The nanobody covered a patch of helices and adjoining loops, part hydrophobic and part charged, on a DsrE/DsrF-like family protein from Alphaproteobacteria. Nothing was measured in the lab: every structure and outcome here was computed.

Target sequence: MDVLLHITSPDAARIGASLGRALSEQGASWGCFLTNDGVKALVDPAFAVASKNAARVAVCEHSWDLHMAGLDCPVERGSQTVNSALMAEAGRVISL

Starting nanobody, numbered sequentially rather than by an antibody scheme: QVQLQESGGGLVQAGGSLRLSCAASGNTSGIFSAGWYRQAPGKEREFVASIIGGRVPEYADSVKGRFTISRDNAKNTVYLQMNSLKPEDTAVYYCAVLVLRGGSIRDADLYWGQGTQVTVSS

## Step 1: Leu98→Val

As a variant of the starting design, Leu98→Val was predicted to be an equally effective binder. The shorter CDR3 side chain traded the target's Val43 for Pro45 and kept Ala48. Elsewhere the binder gained polar contacts and lost hydrophobic ones, which may have balanced out. Leucine stayed.

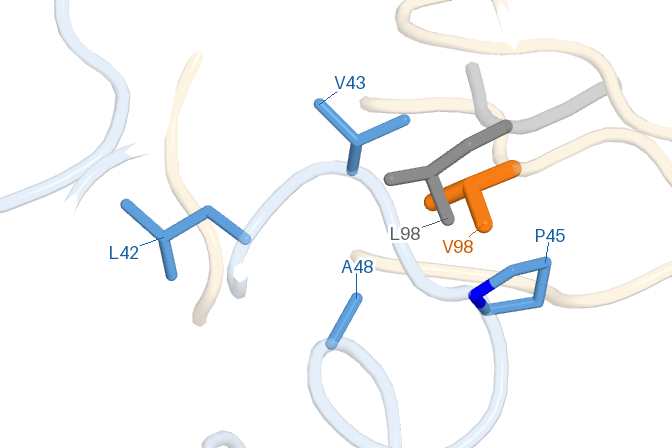
Leu98→Val near the target's Val43, Pro45 and Ala48, with the old side chain gray, the new one orange and target residues blue. Each close-up shows one of several predicted models, with close polar atoms joined by dashes; some don't hold up in repeat predictions, and the text doesn't count them.

## Step 2: Ile52→Ala + Ala108→Ser

What Ile52→Ala + Ala108→Ser did, basically, was boost predicted binding. In CDR2, alanine kept the target's Val43 but gave up Lys40, Met68 and Leu71. In CDR3, serine preserved a backbone hydrogen bond to the target's Lys52. The binder's framework Tyr37 gained hydrogen bonds to the target's Asp44 and Ala46 backbone, perhaps because the nanobody settled differently. Neither substitution was tested alone, and both entered the running best.

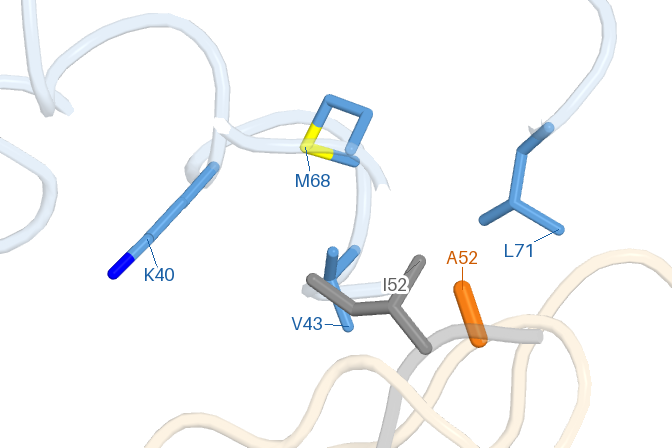
Ile52→Ala beside the target's Lys40, Val43, Met68 and Leu71.

## Step 3: Arg55→His

Adding Arg55→His was expected to make binding no different. Histidine lay less closely against the target's Ala69 but kept the hydrogen bond to its backbone and the contact with Leu71, suggesting that this CDR2 position did not need arginine's full charge. The substitution was not kept.

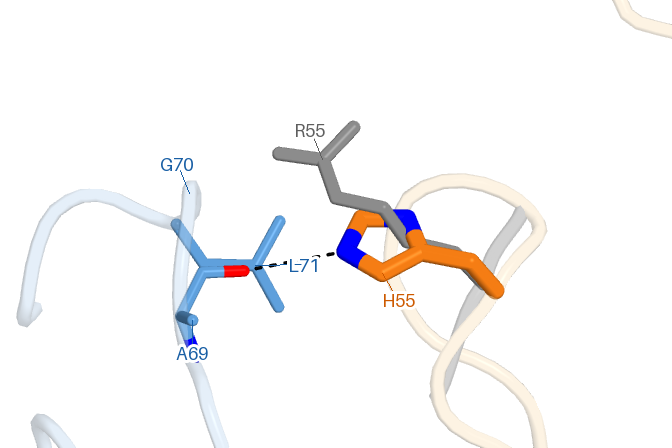
Arg55→His beside the target's Ala69, Gly70 and Leu71.

## Step 4: Gly54→Asn

Under the Gly54→Asn variant, interaction with the target was predicted to be favoured. Neither residue touched the target consistently, and the binder's Val56 lost contact with the target's Val43, so the contacts did not explain the gain. Asparagine may have steadied the CDR2 loop. This became the running best.

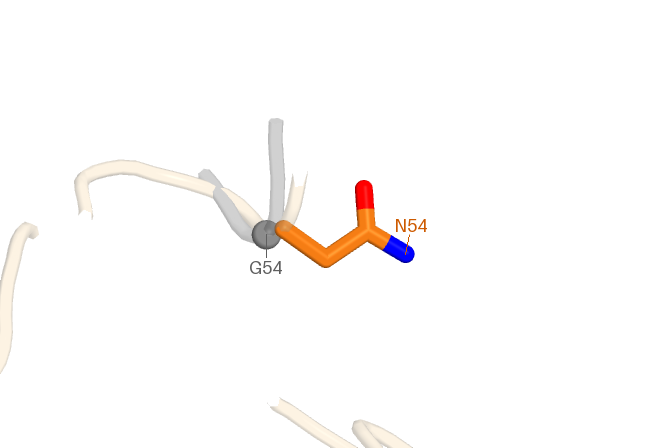
Gly54→Asn, with no target residue close enough to draw.

## Step 5: Ser104→Asn + Arg106→His

As a variant of the running best, Ser104→Asn + Arg106→His was a weaker binder in the prediction. CDR3 position 104 only grazed the target's Pro74 either way. Arg106 had lain along the target's Lys52 and hydrogen-bonded to the backbones of Lys52 and Ala54, whereas histidine merely brushed Lys52. The pair was dropped.

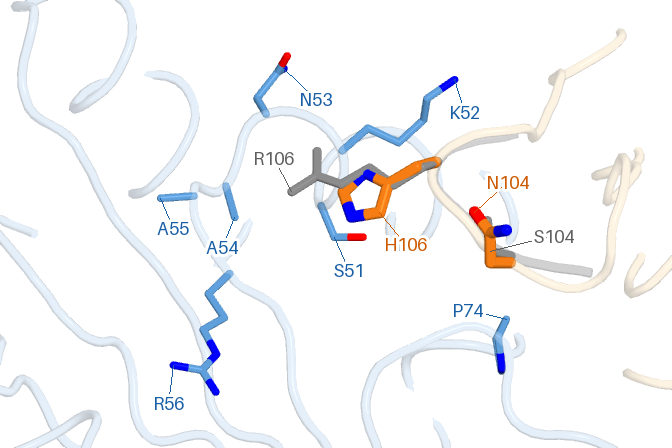
Ser104→Asn + Arg106→His near the target's Lys52, Ala54 and Pro74.

## Step 6: Arg106→His

On its own, Arg106→His reduced predicted binding. The same hydrogen bonds disappeared, and the binder's neighbouring Ile105 lost the target's Lys52 and Pro74. Histidine was probably too short to reach the carbonyl oxygens that arginine had bonded. Arginine stayed.

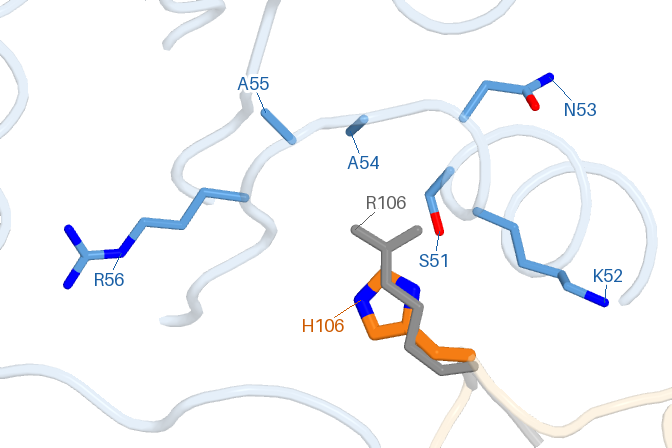
Arg106→His beside the target's Lys52, Asn53 and Ala54.

## Step 7: Gly35→Phe + Ser50→Leu

Adding Gly35→Phe + Ser50→Leu was expected to make binding much weaker. Gly35 in CDR1 had skimmed the target's Pro45, and Ser50 in CDR2 had rested against Val43. The nanobody took a different pose, with both new side chains on the target's Ile15 and leucine also on Ser18. The original fit probably lacked room for the combined bulk, and neither was kept.

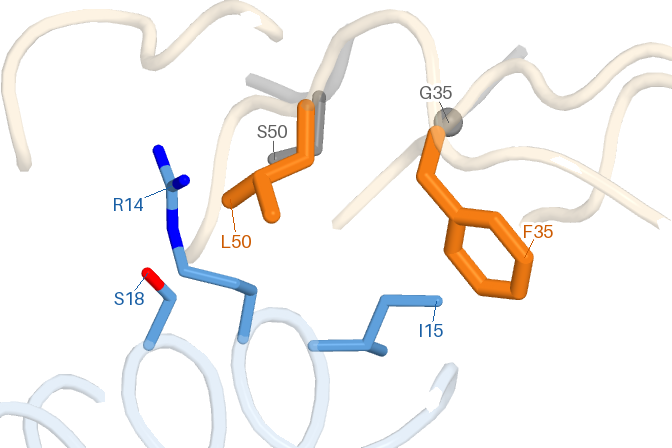
Gly35→Phe + Ser50→Leu near the target's Arg14, Ile15 and Ser18, with the old binder laid onto the new pose.

## Step 8: Arg106→Tyr

Under Arg106→Tyr, the modelled interaction was disfavoured. Tyrosine made only glancing contact with the target's Lys52, Arg56 and Val57, and the binder's Ile105 lost some contact with the target's Pro74. Like histidine, it did not replace arginine's hydrogen bonds, which suggested that size alone was not enough. It was dropped.

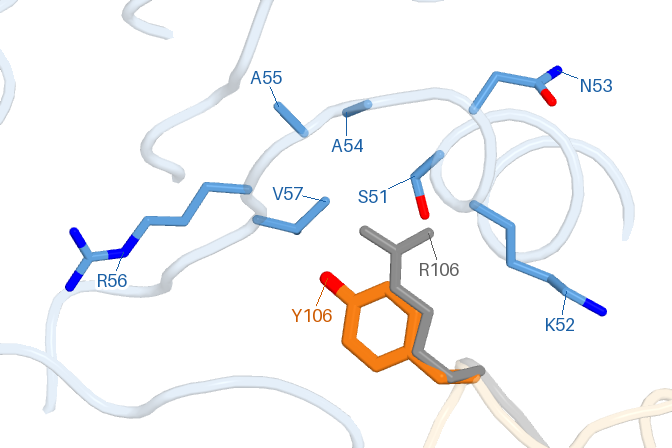
Arg106→Tyr near the target's Lys52, Ala54, Arg56 and Val57.

## Step 9: Leu98→Val + Leu100→Phe

Leu98→Val + Leu100→Phe gave a far weaker predicted binder than the running best. Valine still touched the target's Pro45, and phenylalanine, also in CDR3, added Ala48 to the existing Pro74 contact. However, the binder's Tyr37 lost the target's Asp44, hydrogen bond included, which the extra hydrophobic contact apparently could not offset. Both leucines stayed.

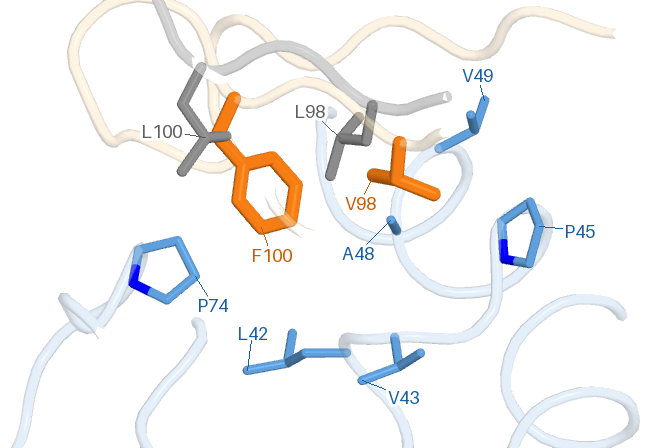
Leu98→Val + Leu100→Phe near the target's Pro45, Ala48 and Pro74.

## Step 10: Ser104→Asn + Arg106→Tyr

What Ser104→Asn + Arg106→Tyr did was reduce computed binding. Asparagine remained at the fringe of the target's Pro74, and tyrosine again lacked the bonds to the Lys52 and Ala54 backbone. The result resembled tyrosine alone, and the pair was discarded.

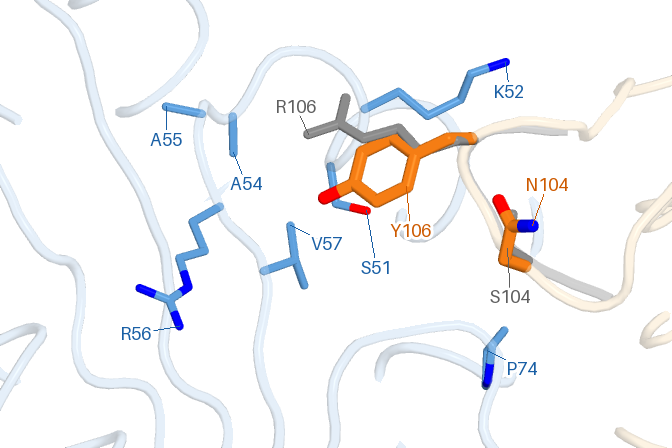
Ser104→Asn + Arg106→Tyr near the target's Lys52, Arg56 and Pro74.

## Step 11: Ser104→Asn

Adding Ser104→Asn alone was expected to make binding much weaker. Asparagine had no lasting target contact, and the binder's Ile105 lost the target's Lys52, Val75 and its backbone hydrogen bond with Pro74. A new salt bridge from the binder's Asp107 to the target's Lys52 did not appear to compensate. CDR3 seemed to have shifted, though why the loss exceeded that of either pair containing Asn104 was unclear. Serine stayed.

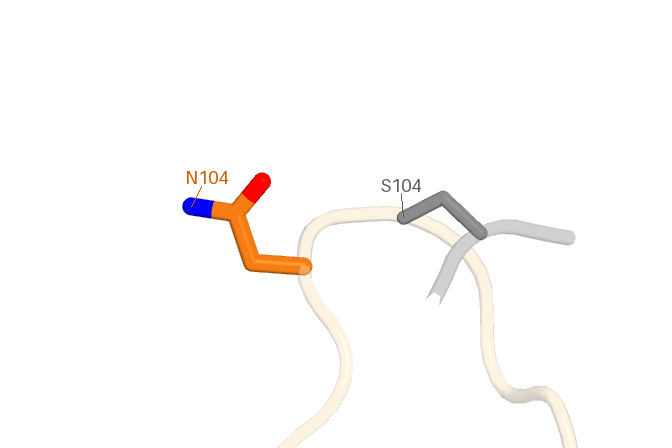
Ser104→Asn with the old binder laid onto the new pose and no target residue close enough to draw.

## Step 12: Ser33→Tyr + Gly53→Leu

Under the Ser33→Tyr + Gly53→Leu variant, the predicted interaction was strongly disfavoured. Ser33 in CDR1 had sat against the target's Val43 and hydrogen-bonded to its backbone, while Gly53 in CDR2 had grazed Leu71. The variant could not be placed reliably, so crowding was only a plausible explanation. Neither substitution was kept.

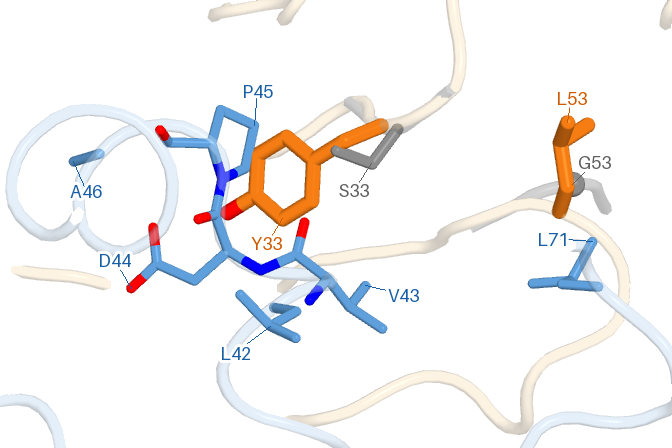
Ser33→Tyr + Gly53→Leu laid onto the earlier design's pose, near the target's Val43, Asp44 and Leu71.

## Step 13: Leu98→Val

As a variant of the current running best, Leu98→Val was predicted to be a far weaker binder. Valine touched the target's Ala48 as well as Pro45, but the binder's Tyr37 and Ile105 loosened their hold on the target's Asp44 and on Lys52 and Pro74, respectively. The same substitution had been neutral in step 1, so its effect apparently depended on the changes made since. Leucine stayed.

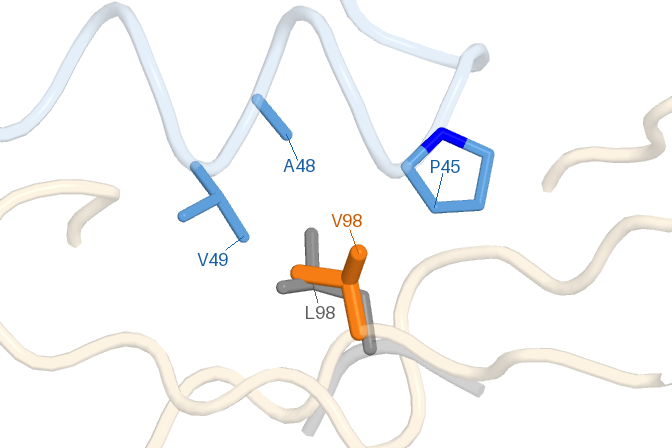
Leu98→Val beside the target's Pro45, Ala48 and Val49.

## Step 14: Ser104→Trp

Ser104→Trp basically left predicted binding as it was. The large ring lay against the target's Pro74 and Val75, and the binder's Ile105 additionally reached the target's Leu42. The position evidently had room for bulk, but the added contact brought no clear benefit, so serine stayed.

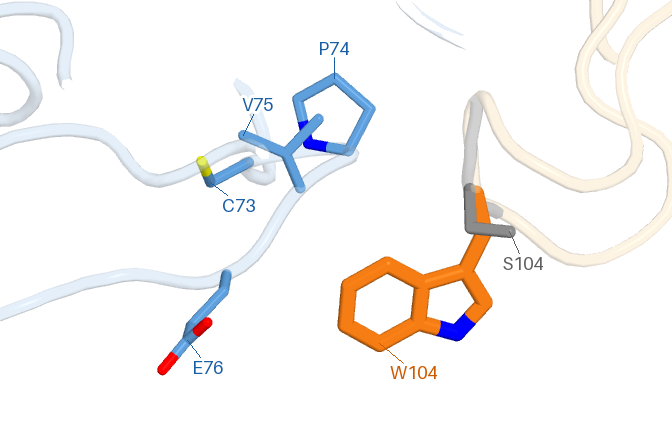
Ser104→Trp beside the target's Pro74, Val75 and Glu76.

## Step 15: Leu98→Ile + Gly103→Thr

Adding Leu98→Ile + Gly103→Thr was expected to make binding much weaker. Isoleucine touched the target's Val43 instead of Pro45, while CDR3 position 103 stayed at the edge of Cys73 and Pro74. The binder's Tyr37 lost its hydrogen bond to the target's Ala46 and some contact with Asp44. Either new β-branched residue could have distorted the loop, and both were dropped.

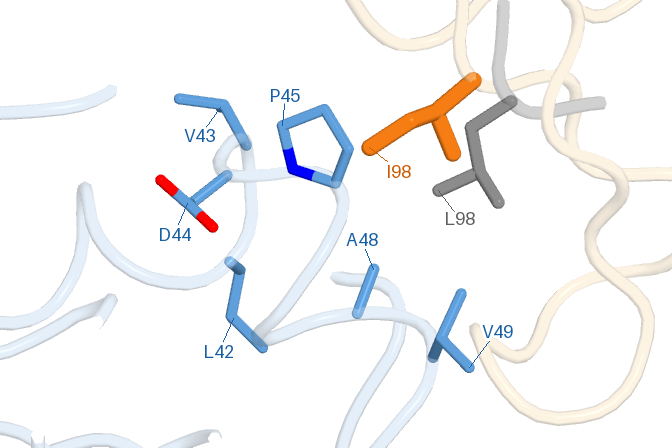
Leu98→Ile near the target's Val43, Pro45 and Ala48.

## Step 16: Ser50→Asn + Val97→Ile

Under Ser50→Asn + Val97→Ile, the computed interaction was strongly disfavoured. Asparagine only skimmed the target's Val43 and Pro45, and isoleucine in CDR3 lost valine's faint contact with Pro45. The binder's Tyr37 lost both hydrogen bonds, to the target's Asp44 and Ala46, perhaps because the larger residues tilted the nanobody. The pair was not kept.

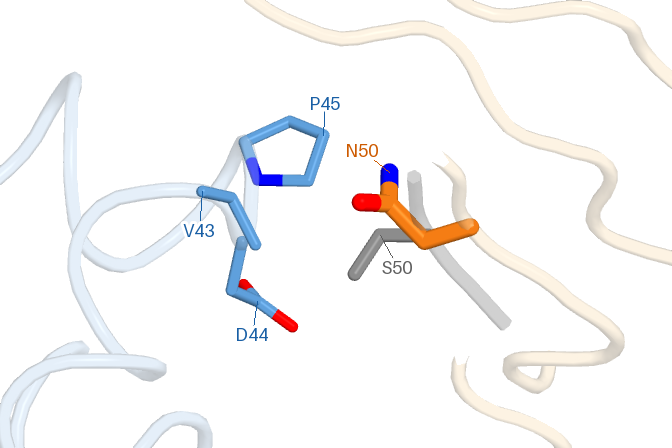
Ser50→Asn beside the target's Val43, Asp44 and Pro45.

## The final design

The best design came from step 4 and carried Ile52→Ala + Gly54→Asn + Ala108→Ser. It was predicted to bind far better than the start, with a confidently modelled interface.

Final sequence: QVQLQESGGGLVQAGGSLRLSCAASGNTSGIFSAGWYRQAPGKEREFVASIAGNRVPEYADSVKGRFTISRDNAKNTVYLQMNSLKPEDTAVYYCAVLVLRGGSIRDSDLYWGQGTQVTVSS

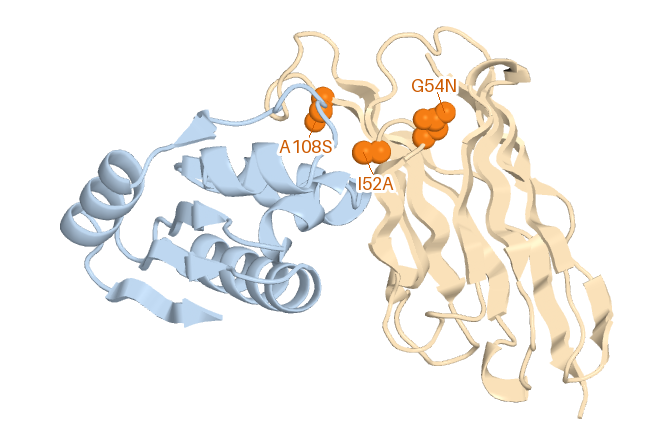
The final complex, with the target pale blue, the binder pale orange and side chains that differ from the start as orange spheres.

## What the target wants

The predictions favoured small binder residues around the target's Val43 and Pro45: Ser33, Gly35, Ser50 and Ala52. Every pair that enlarged one of these fared much worse, though no single substitution was isolated. Beside them, the favoured designs had the binder's Tyr37 hydrogen-bonded to the target's Asp44 and Ala46.

In the binder's CDR3, aliphatic side chains carried the hydrophobic contact: Leu98 and Leu110 on the target's Pro45, and Leu100 and Ile105 on its Pro74, with Ile105 also bonded backbone to backbone. Position 106 favoured arginine, probably for its reach to the target's Lys52 and Ala54 backbone. Position 54 favoured asparagine over glycine without any steady contact, while 55 tolerated histidine and 104 tryptophan.

The predictions argued against histidine or tyrosine at binder position 106, asparagine at 104 and, in the final design, valine at 98. Added contact was generally no help when it loosened the hold of the binder's Tyr37 or Ile105.